Designing a minibinder against an SRPBCC family protein, edit by edit

Target, an SRPBCC family protein from a Gammaproteobacteria bacterium (possibly one domain of it): MQSIRLEQELACPASAVWEIVSDVCRSDWVPMVDAIALDGDVRSFEMAGVGSIQERILEVDHDALRLRYSAISTPANIEHHLATICIVPDGDSCVLQWTTEIAPDQYADTVRGGMQLSIAELRKVLEP
Starting binder, a minibinder: SEELSEEEKAEILEEAMRIYEEMAELLRERRKIRSEEREREINAELAELKEKLKELNFVYLII

The predicted pose of the binder on its target:
């Protein structure tokens, strides 16, 4: 098991970022995903190049600005996946903190790559 | 079952990320377009890029 942690400073208020991140069916910042369907606490989507994925939303804490979720159905044999996104306010800006626990370790590099791409797309969505 | 070198894995990941960036640009255009013909062209390009991803034997990417 590996734990991957990324941080990204964003030149916008925490509320603007949280509005996007907390909308768990929003896919415009995740280019690998065209549409997301939600049934209860489980979101379902097709991830390009990967296949069908289901994730359980474990926590949406609007006070802590924390989202937690875990993959529960994947095409690959994933032994563990737990993701946490926190938005930390810093005046008129903020820091996005993204931690993903993943096992087996062979998936760590691709998971990091996907997180980096998603952060890059999130920045584009936040720009006017 | 042959193992890939670290350099080969990095090259595959870089290529997959380039393909995803192209898909992102197409999806952004598709959200703005009202032409059925252009939409069909974008969908065809997306399908080709998805096939290229499959050829890379790219394993797992998450949000």
């Amino acid at each position: 098991m590996q734990s991957i942690r990324l941080e990204q400073e964003l030149a916008c208020p925490a509320s603007a970022v949280w509005e996007i991140v907390s909308d768990v069916c929003r896919s415009d910042w995740v280019p690998m995903v065209d549409a997301i369907a939600l049934d209860g606490d489980v979101r379902s989507f097709e991830m390009a190049g990967v296949g069908s994925i289901q994730e359980r939303i474990l926590e949406v804490d609007h006070d802590a600005l924390r989202l937690r979720y875990s993959a529960i159905s994947t095409p690959a044999n994933i032994e563990h996946h737990l993701a946490t996104i926190c938005i930390v306010p810093d005046g008129d800006s903020c820091v996005l903190q993204w931690t993903t626990e993943i096992a087996p370790d062979q998936y760590a590099d691709t998971v990091r790559g996907g997180m980096q791409l998603s952060i890059a797309e999130l920045r584009k969505v936040l720009e006017p | 079952s042959e193992e890939l070198s670290e350099e080969e894995k990095a090259e595959i990941l870089e290529e997959a990320m380039r393909i995803y960036e192209e898909m992102a640009e197409l999806l952004r255009e598709r959200r703005k377009i009202r032409s059925e013909e252009r939409e069909r062209e974008i969908n065809a390009e997306l399908a080709e890029l998805k096939e290229k991803l499959k050829e890379l034997n790219f394993v797992y990417l998450i949000i």

Every structure here, and every change in binding, is a computer prediction; nothing was measured in the lab.

1. The first variant carries A24V, R28Y and V59F. Model output for the trio: impaired binding to the target. In the starting design, A24 on helix 1 sits against the target's P31 and E121, R28 forms a salt bridge with E121, and V59 in the C-terminal loop lightly meets V50 and Y107. The model finds no reliable placement for the variant, so the new contacts can't be read. One likely factor is that tyrosine can't replace arginine's charge opposite E121. None of the three edits is kept.

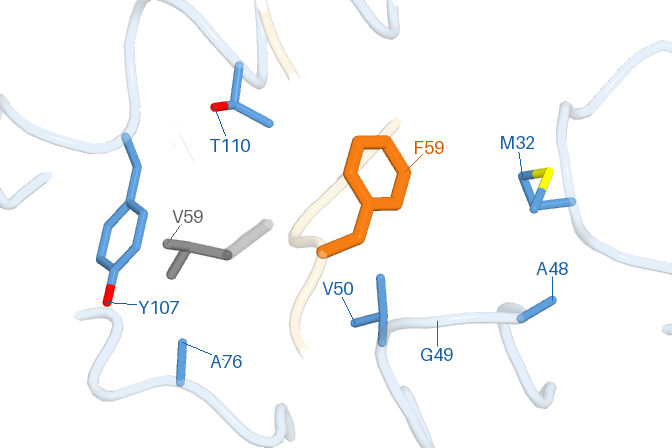
V59F in close-up, with the old side chain in gray, the new one in orange and target residues including V50, Y107 and T110 in blue. The close-ups each come from a single predicted structure, whose polar contacts are dashed; the text follows the consensus of the predictions, so the two can differ.

2. Next come L13N, L27F and Y60V, again on the starting design. This variant's affinity probably rises above that of the best design so far. On helix 1, L27 touches only the target's P31, while F27 reaches M32, V33, D34 and A48. N13 keeps just a light touch on D109, where L13 also met T110. In the loop, V60 swaps Y107 for faint contact with V50 and T110. The binder's R31 side chain also gains hydrogen bonds to the backbone of S27 and V33. Phenylalanine's larger nonpolar surface may help, though the edits weren't separated. All three are carried forward.

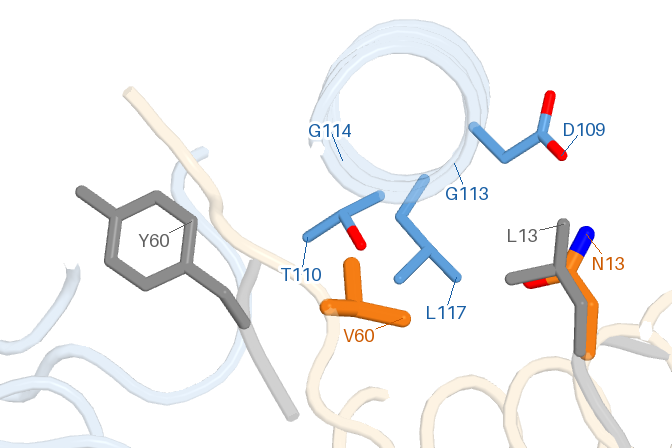
L13N and Y60V, with the old binder laid onto the new pose, near the target's D109, T110, G113, G114 and L117.

3. Now Y20H, F27V and R28Y, all on helix 1. Given these edits, the model would expect binding that is greatly diminished. Before the change, Y20 lies against the target's M32, F27 covers M32, V33, D34 and A48, and R28 pairs with E121 while sitting close to the like-charged K124. Afterwards the binder has no trustworthy pose. Valine is much smaller than phenylalanine and probably can't cover the same patch, but the three effects can't be told apart. The best design so far stays as it was.

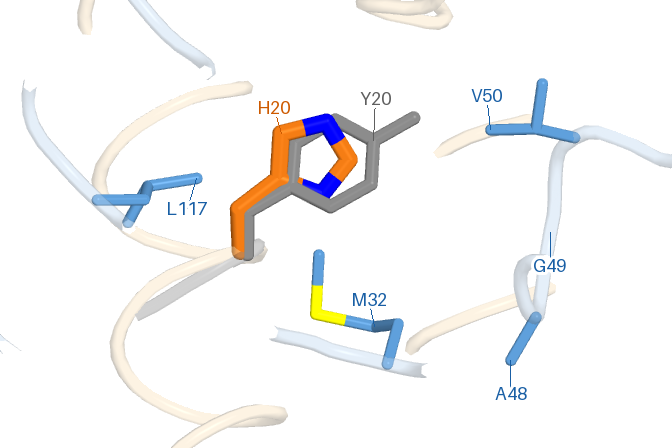
Y20H, with the variant laid onto the earlier design's pose, beside the target's M32, A48, G49, V50 and L117.

4. A single edit follows: E29I, on helix 1. Against the best design so far, it is predicted to leave the binder essentially unchanged. Neither the glutamate nor the isoleucine makes lasting contact with the target, which probably explains why swapping a charged side chain for a nonpolar one matters so little. The edit isn't adopted.

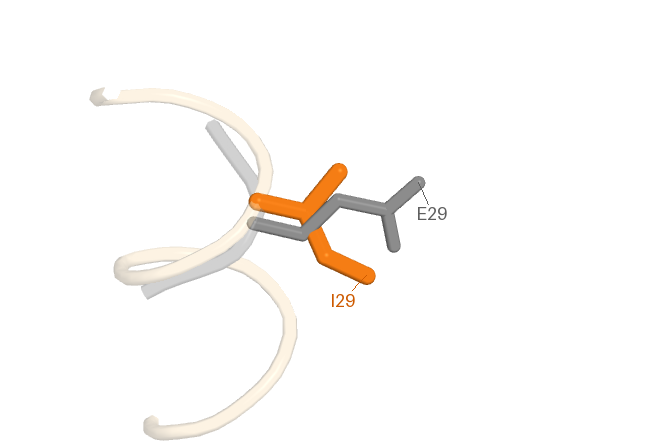
E29I on helix 1, where no target residue is close enough to be drawn.

5. F27P and I63M are tried together. The effect on target engagement is predicted to be a large reduction relative to the best design so far. F27 had its broad contact with the target's M32, V33, D34 and A48. In the loop, I63 touched I53 and H81, and its backbone hydrogen-bonded to Y69. The variant has no dependable pose. Proline tends to disrupt helices, and position 27 is within one, so F27P is a plausible culprit, though I63M was never tested alone. Neither edit is kept.

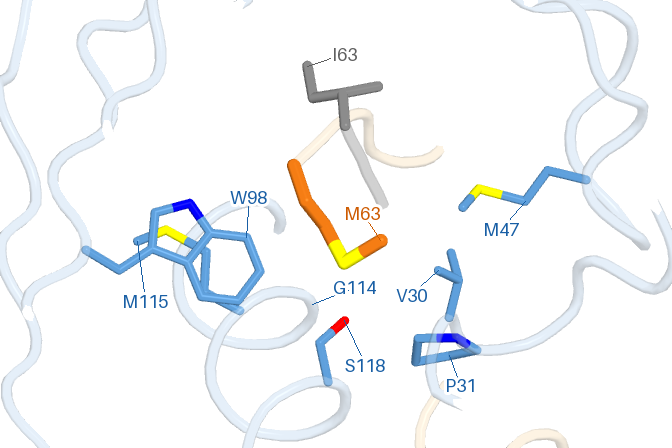
I63M in the C-terminal loop, with the target's V30, P31, M47, W98, G114, M115 and S118.

6. This variant combines E21F, L61M and I63P. Modelled in complex with the target, it is seemingly no different as a binder. F21 stays against the target's L117, just as E21 did. M61 moves from T110 to M32, M47 and G114. P63 leaves I53 and H81 for V30, F45 and M47, and its backbone keeps the hydrogen bond to Y69. R31 loses its bond to the backbone of V33, while K50 gains contact with A48 and I62 with I78. The loop seems to trade one set of nonpolar contacts for another. The edits are set aside.

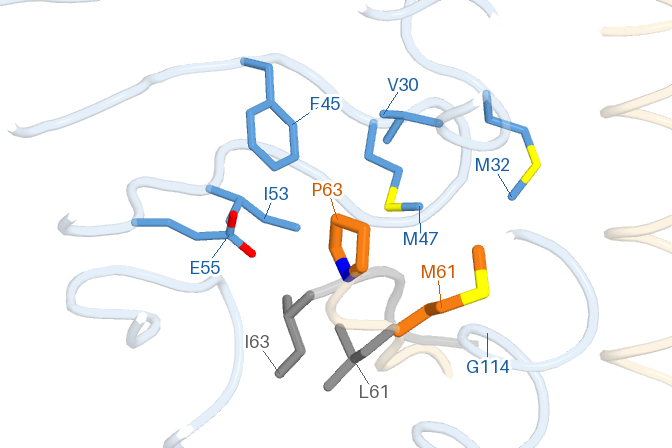
L61M and I63P in the loop, near the target's V30, M32, F45, M47, I53, E55 and G114.

7. K50E changes one residue on helix 2. Model output for this edit: improved binding to the target. Lysine lightly touches the target's G49; glutamate lightly touches both A48 and G49. The charge reverses, yet the contacts hardly differ, so they don't explain the gain. Since nothing else was altered, the predicted improvement does belong to this edit, and E50 is carried forward.

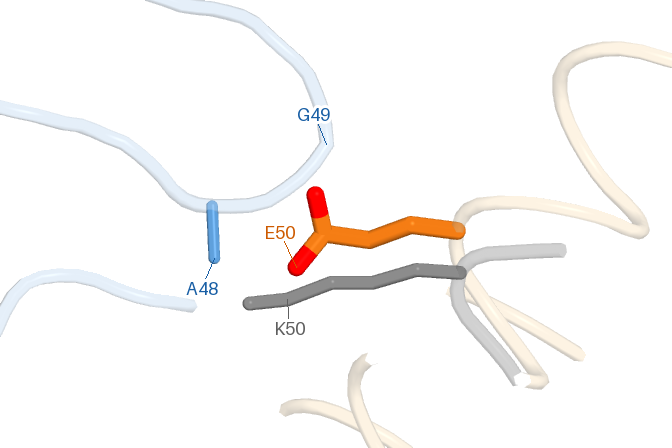
K50E on helix 2, beside the target's A48 and G49.

8. Y20W and F27W place two tryptophans on helix 1. The variant's affinity probably sinks below that of the best design so far. W20 still rests on the target's M32. W27 touches D28, V30, P31, M32, V33 and E121 and hydrogen-bonds to D34, but it gives up A48. Elsewhere, N13 gains a hydrogen bond to D109, and R31 loses its bond to the backbone of S27. More contacts at position 27 don't bring better predicted binding; tryptophan's extra bulk may suit this patch less well than phenylalanine. Both edits are dropped.

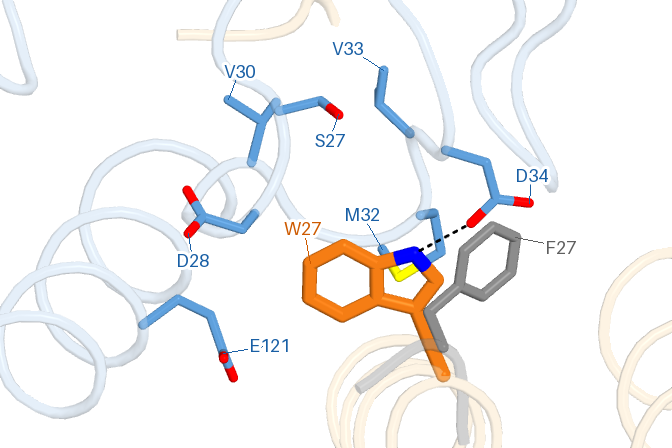
F27W on helix 1, surrounded by the target's S27, D28, V30, M32, V33, D34 and E121.

9. L53V on helix 2 is paired with I62L in the loop. Given this pair, the model would expect binding that is improved. V53 keeps the contact with the target's G49 that L53 had. L62 shifts from I78 to I53 and H81, and Y20 gains contact with G49. Both replacements stay nonpolar, so the change is probably one of fit rather than chemistry, with the credit undivided. Both are carried forward.

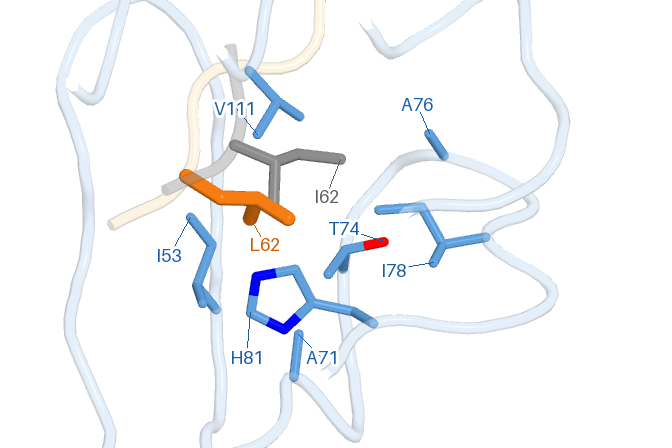
I62L in the loop, near the target's I53, A71, T74, A76, I78, H81 and V111.

10. F27Y and V59S each bring in a hydroxyl group. Against the best design so far, they are predicted to leave a poorer binder. Y27 touches the same four target residues as F27: M32, V33, D34 and A48. S59 only grazes Y107 and T110, where V59 sat firmly against T110, and Y20 loses G49 and V50. Serine is smaller and more polar than valine, which may weaken the loop's hold, but F27Y could contribute too. Neither is kept.

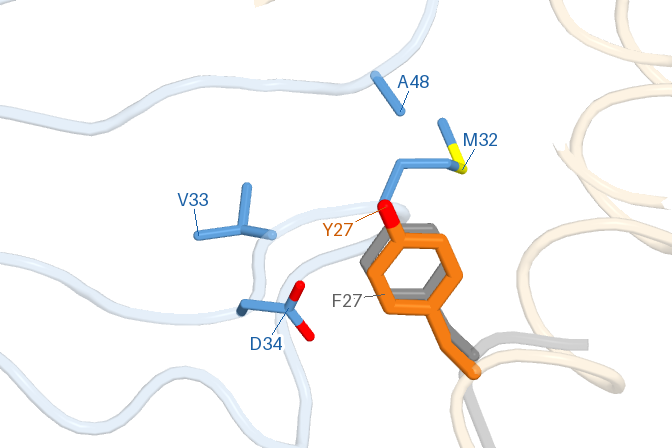
F27Y on helix 1, facing the target's M32, V33, D34 and A48.

11. R31I and L62R move a charge out of helix 1 and into the loop. The predicted effect on target engagement is a large loss relative to the best design so far. R31 had touched the target's D28 and hydrogen-bonded through its side chain to the backbone of S27 and V33; I31 does none of this, having no polar group to offer. R62 leaves I53 and H81 for V30, P31, M47, W98, G114 and S118, hydrogen-bonding to S118 but sitting near the like-charged R43. The whole pose shifts, and Y20 and M23 lose contacts. The best design so far is unchanged.

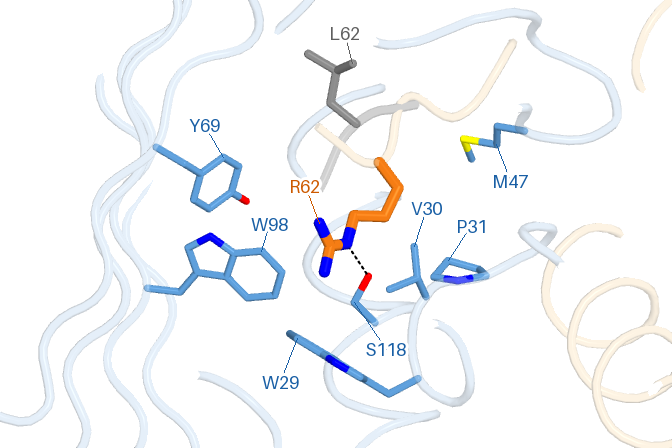
L62R in the loop, near the target's W29, V30, P31, M47, Y69, W98 and S118.

12. Y20L, M23R and F58R are next. Modelled in complex with the target, this variant is seemingly a much weaker binder. Y20 had lain against the target's M32, G49 and V50, with a side-chain hydrogen bond to the backbone of G49. M23 had covered M32 and A48, and F58 lightly touched T110. No convincing pose emerges for the variant. Placing arginine's charge where methionine met nonpolar side chains is one likely problem, though the edits weren't separated. All are rejected.

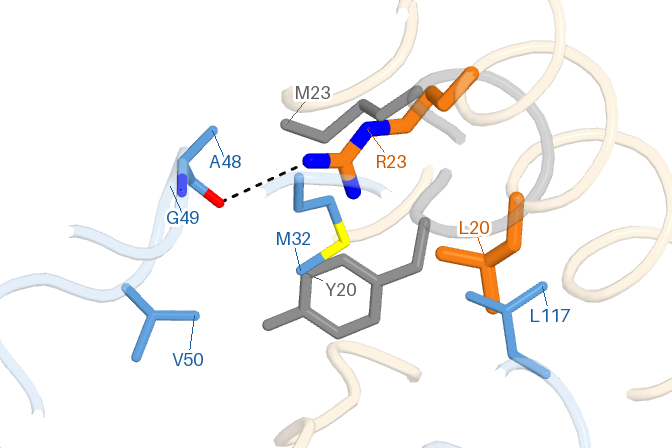
Y20L and M23R on helix 1, beside the target's M32, A48, G49, V50 and L117.

13. E21R is joined by E29I, back for a second try. Model output for the pair: improved binding to the target. R21 touches the target's L117 as lightly as E21 did, and position 29 still makes no lasting contact. The contacts don't account for the gain. E29I alone made no predicted difference in an earlier design, which hints that E21R matters more, without proving it. Both are carried forward.

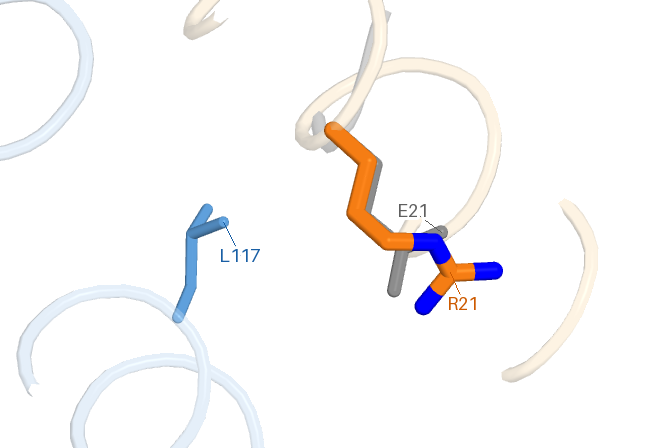
E21R on helix 1, next to the target's L117.

14. Y20F, A24L and L62F all alter nonpolar or aromatic positions. The variant's affinity probably falls far below that of the best design so far. F20 keeps the target's M32, G49 and V50 but loses the hydrogen bond to G49's backbone. L24 adds P31, M32 and L117 to A24's contact with E121. F62 leaves I53, A71 and H81 for M32, M47, G114 and L117. The added bulk at 24 and 62 may upset the fit, despite the new contacts. None of the edits is kept.

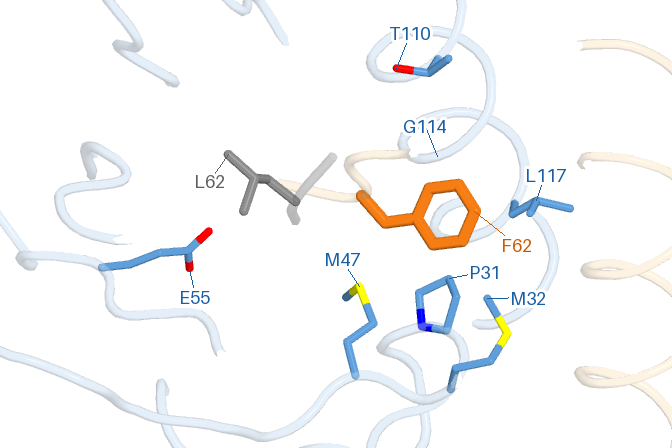
L62F in the loop, near the target's P31, M32, M47, E55, T110, G114 and L117.

15. Y20F returns, now with S5T and V59P. Given these edits, the model would expect binding that is improved. F20 again holds the target's M32, G49 and V50 without tyrosine's hydrogen bond, which therefore seems dispensable. P59 lightly touches A76, Q106 and Y107, and residue 5 makes no lasting contact. N13, M17 and V60 all gain T110, while M17 gives up L117, V53 gives up G49 and I63 gives up V30. The credit can't be divided, and all three edits are carried forward.

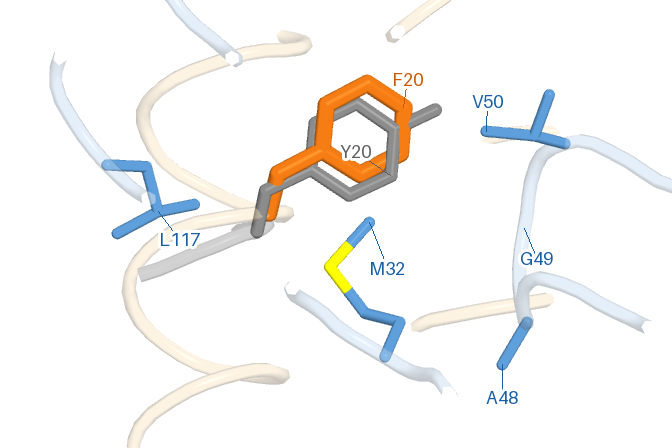
Y20F on helix 1, against the target's M32, A48, G49, V50 and L117.

16. N13D, R34G and L46I are tested together. Against the best design so far, they are predicted to leave a poorer binder. N13 had touched the target's D109 and T110; D13 instead sits near D109 with the same negative charge, so repulsion is a likely cost. Positions 34 and 46 make no lasting contact before or after. M17 also loses T110, and L61 loses its backbone hydrogen bond with V111. The best design so far stands.

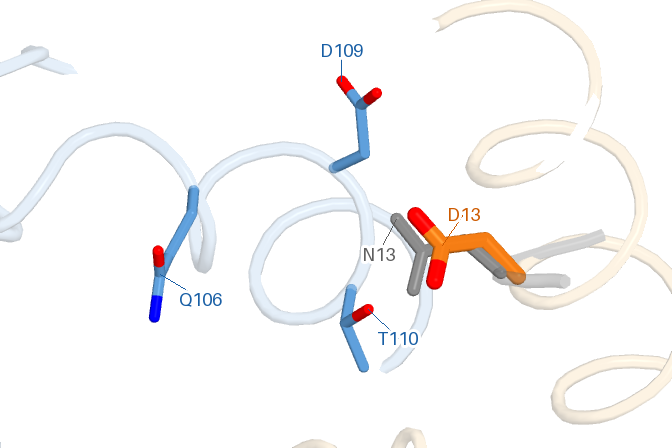
N13D on helix 1, near the target's Q106, D109 and T110.

17. E11A, L61V and I63F follow. Their effect on target engagement is predicted to be a reduction relative to the best design so far. L61 had touched the target's T74, A76 and Y107, with backbone hydrogen bonds to T110 and V111; V61 touches only V50. F63 moves from I53, T74 and H81 to V30, F45, M47 and W98, and its backbone bond shifts from H81 to Y69. Residue 11 makes no lasting contact either way. The lost backbone bonds at 61 may be part of the cost. No edit is kept.

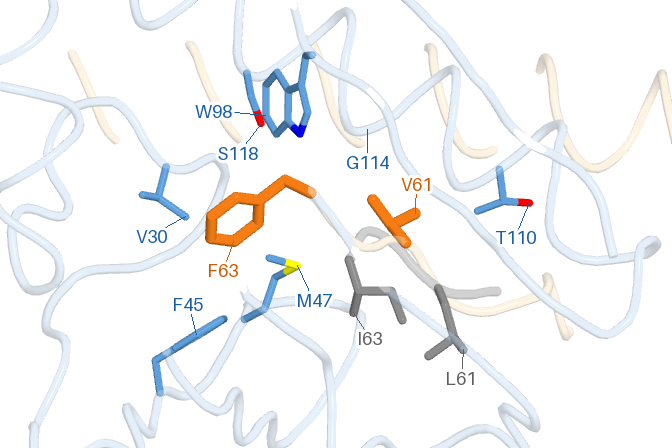
L61V and I63F in the loop, near the target's V30, F45, M47, W98, T110, G114 and S118.

18. V53L reverses one earlier edit by itself. Modelled in complex with the target, the variant is seemingly a weaker binder. L53 makes fuller contact with the target's G49 than V53 does, but N13 and M17 lose T110, and E50 loses A48. The larger leucine may disturb its surroundings more than its own contact repays. V53 stays.

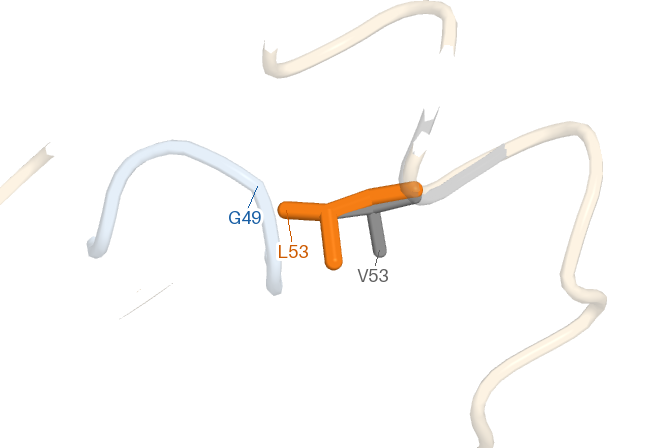
V53L on helix 2, beside the target's G49.

The best design overall is therefore the one reached with S5T, Y20F and V59P, and its binding is predicted to be far better than that of the starting binder: SEELTEEEKAEINEEAMRIFREMAELFRIRRKIRSEEREREINAELAELEEKVKELNFPVLLI

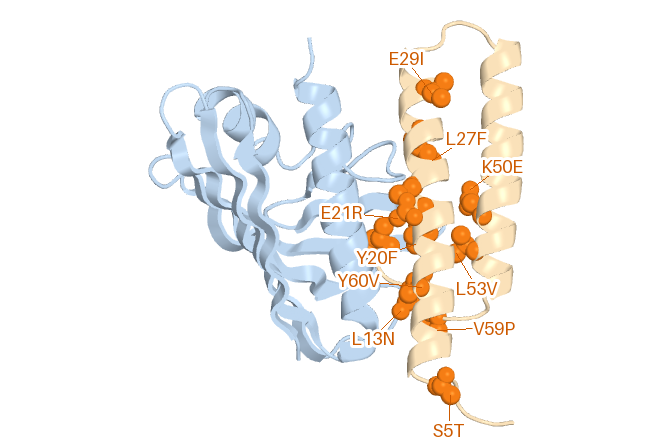
The whole final complex, with the target in pale blue, the binder in pale orange and the side chains that differ from the start as orange spheres.

What this target wants from a binder

The predictions favor a largely nonpolar helix 1 face, framed by positive charge. Position 27 wants phenylalanine against the target's M32, V33, D34 and A48: valine, proline, tryptophan and tyrosine all appeared in weaker variants, though always alongside other edits. Position 20 favors phenylalanine or tyrosine over M32, G49 and V50, and M23 supports them at M32 and A48. Position 24 seems best kept small, since both valine and leucine came with losses.

Around that patch, arginines 28, 30 and 31 suit the acidic E121, D34 and D28. Removing the charge at 28 or 31 accompanied predicted losses every time. At 13, neutral asparagine fits beside D109 and T110, while an acid there risks repulsion.

On helix 2, two preferences were isolated: glutamate over lysine at 50, and valine over leucine at 53. In the loop, nonpolar residues at 60 to 63 are favored, with leucine at 61 and 62 and isoleucine at 63. Avoid arginine at 62, and be wary of extra bulk there. Position 29, away from the interface, tolerates change. Above all, more contacts did not reliably mean better predicted binding.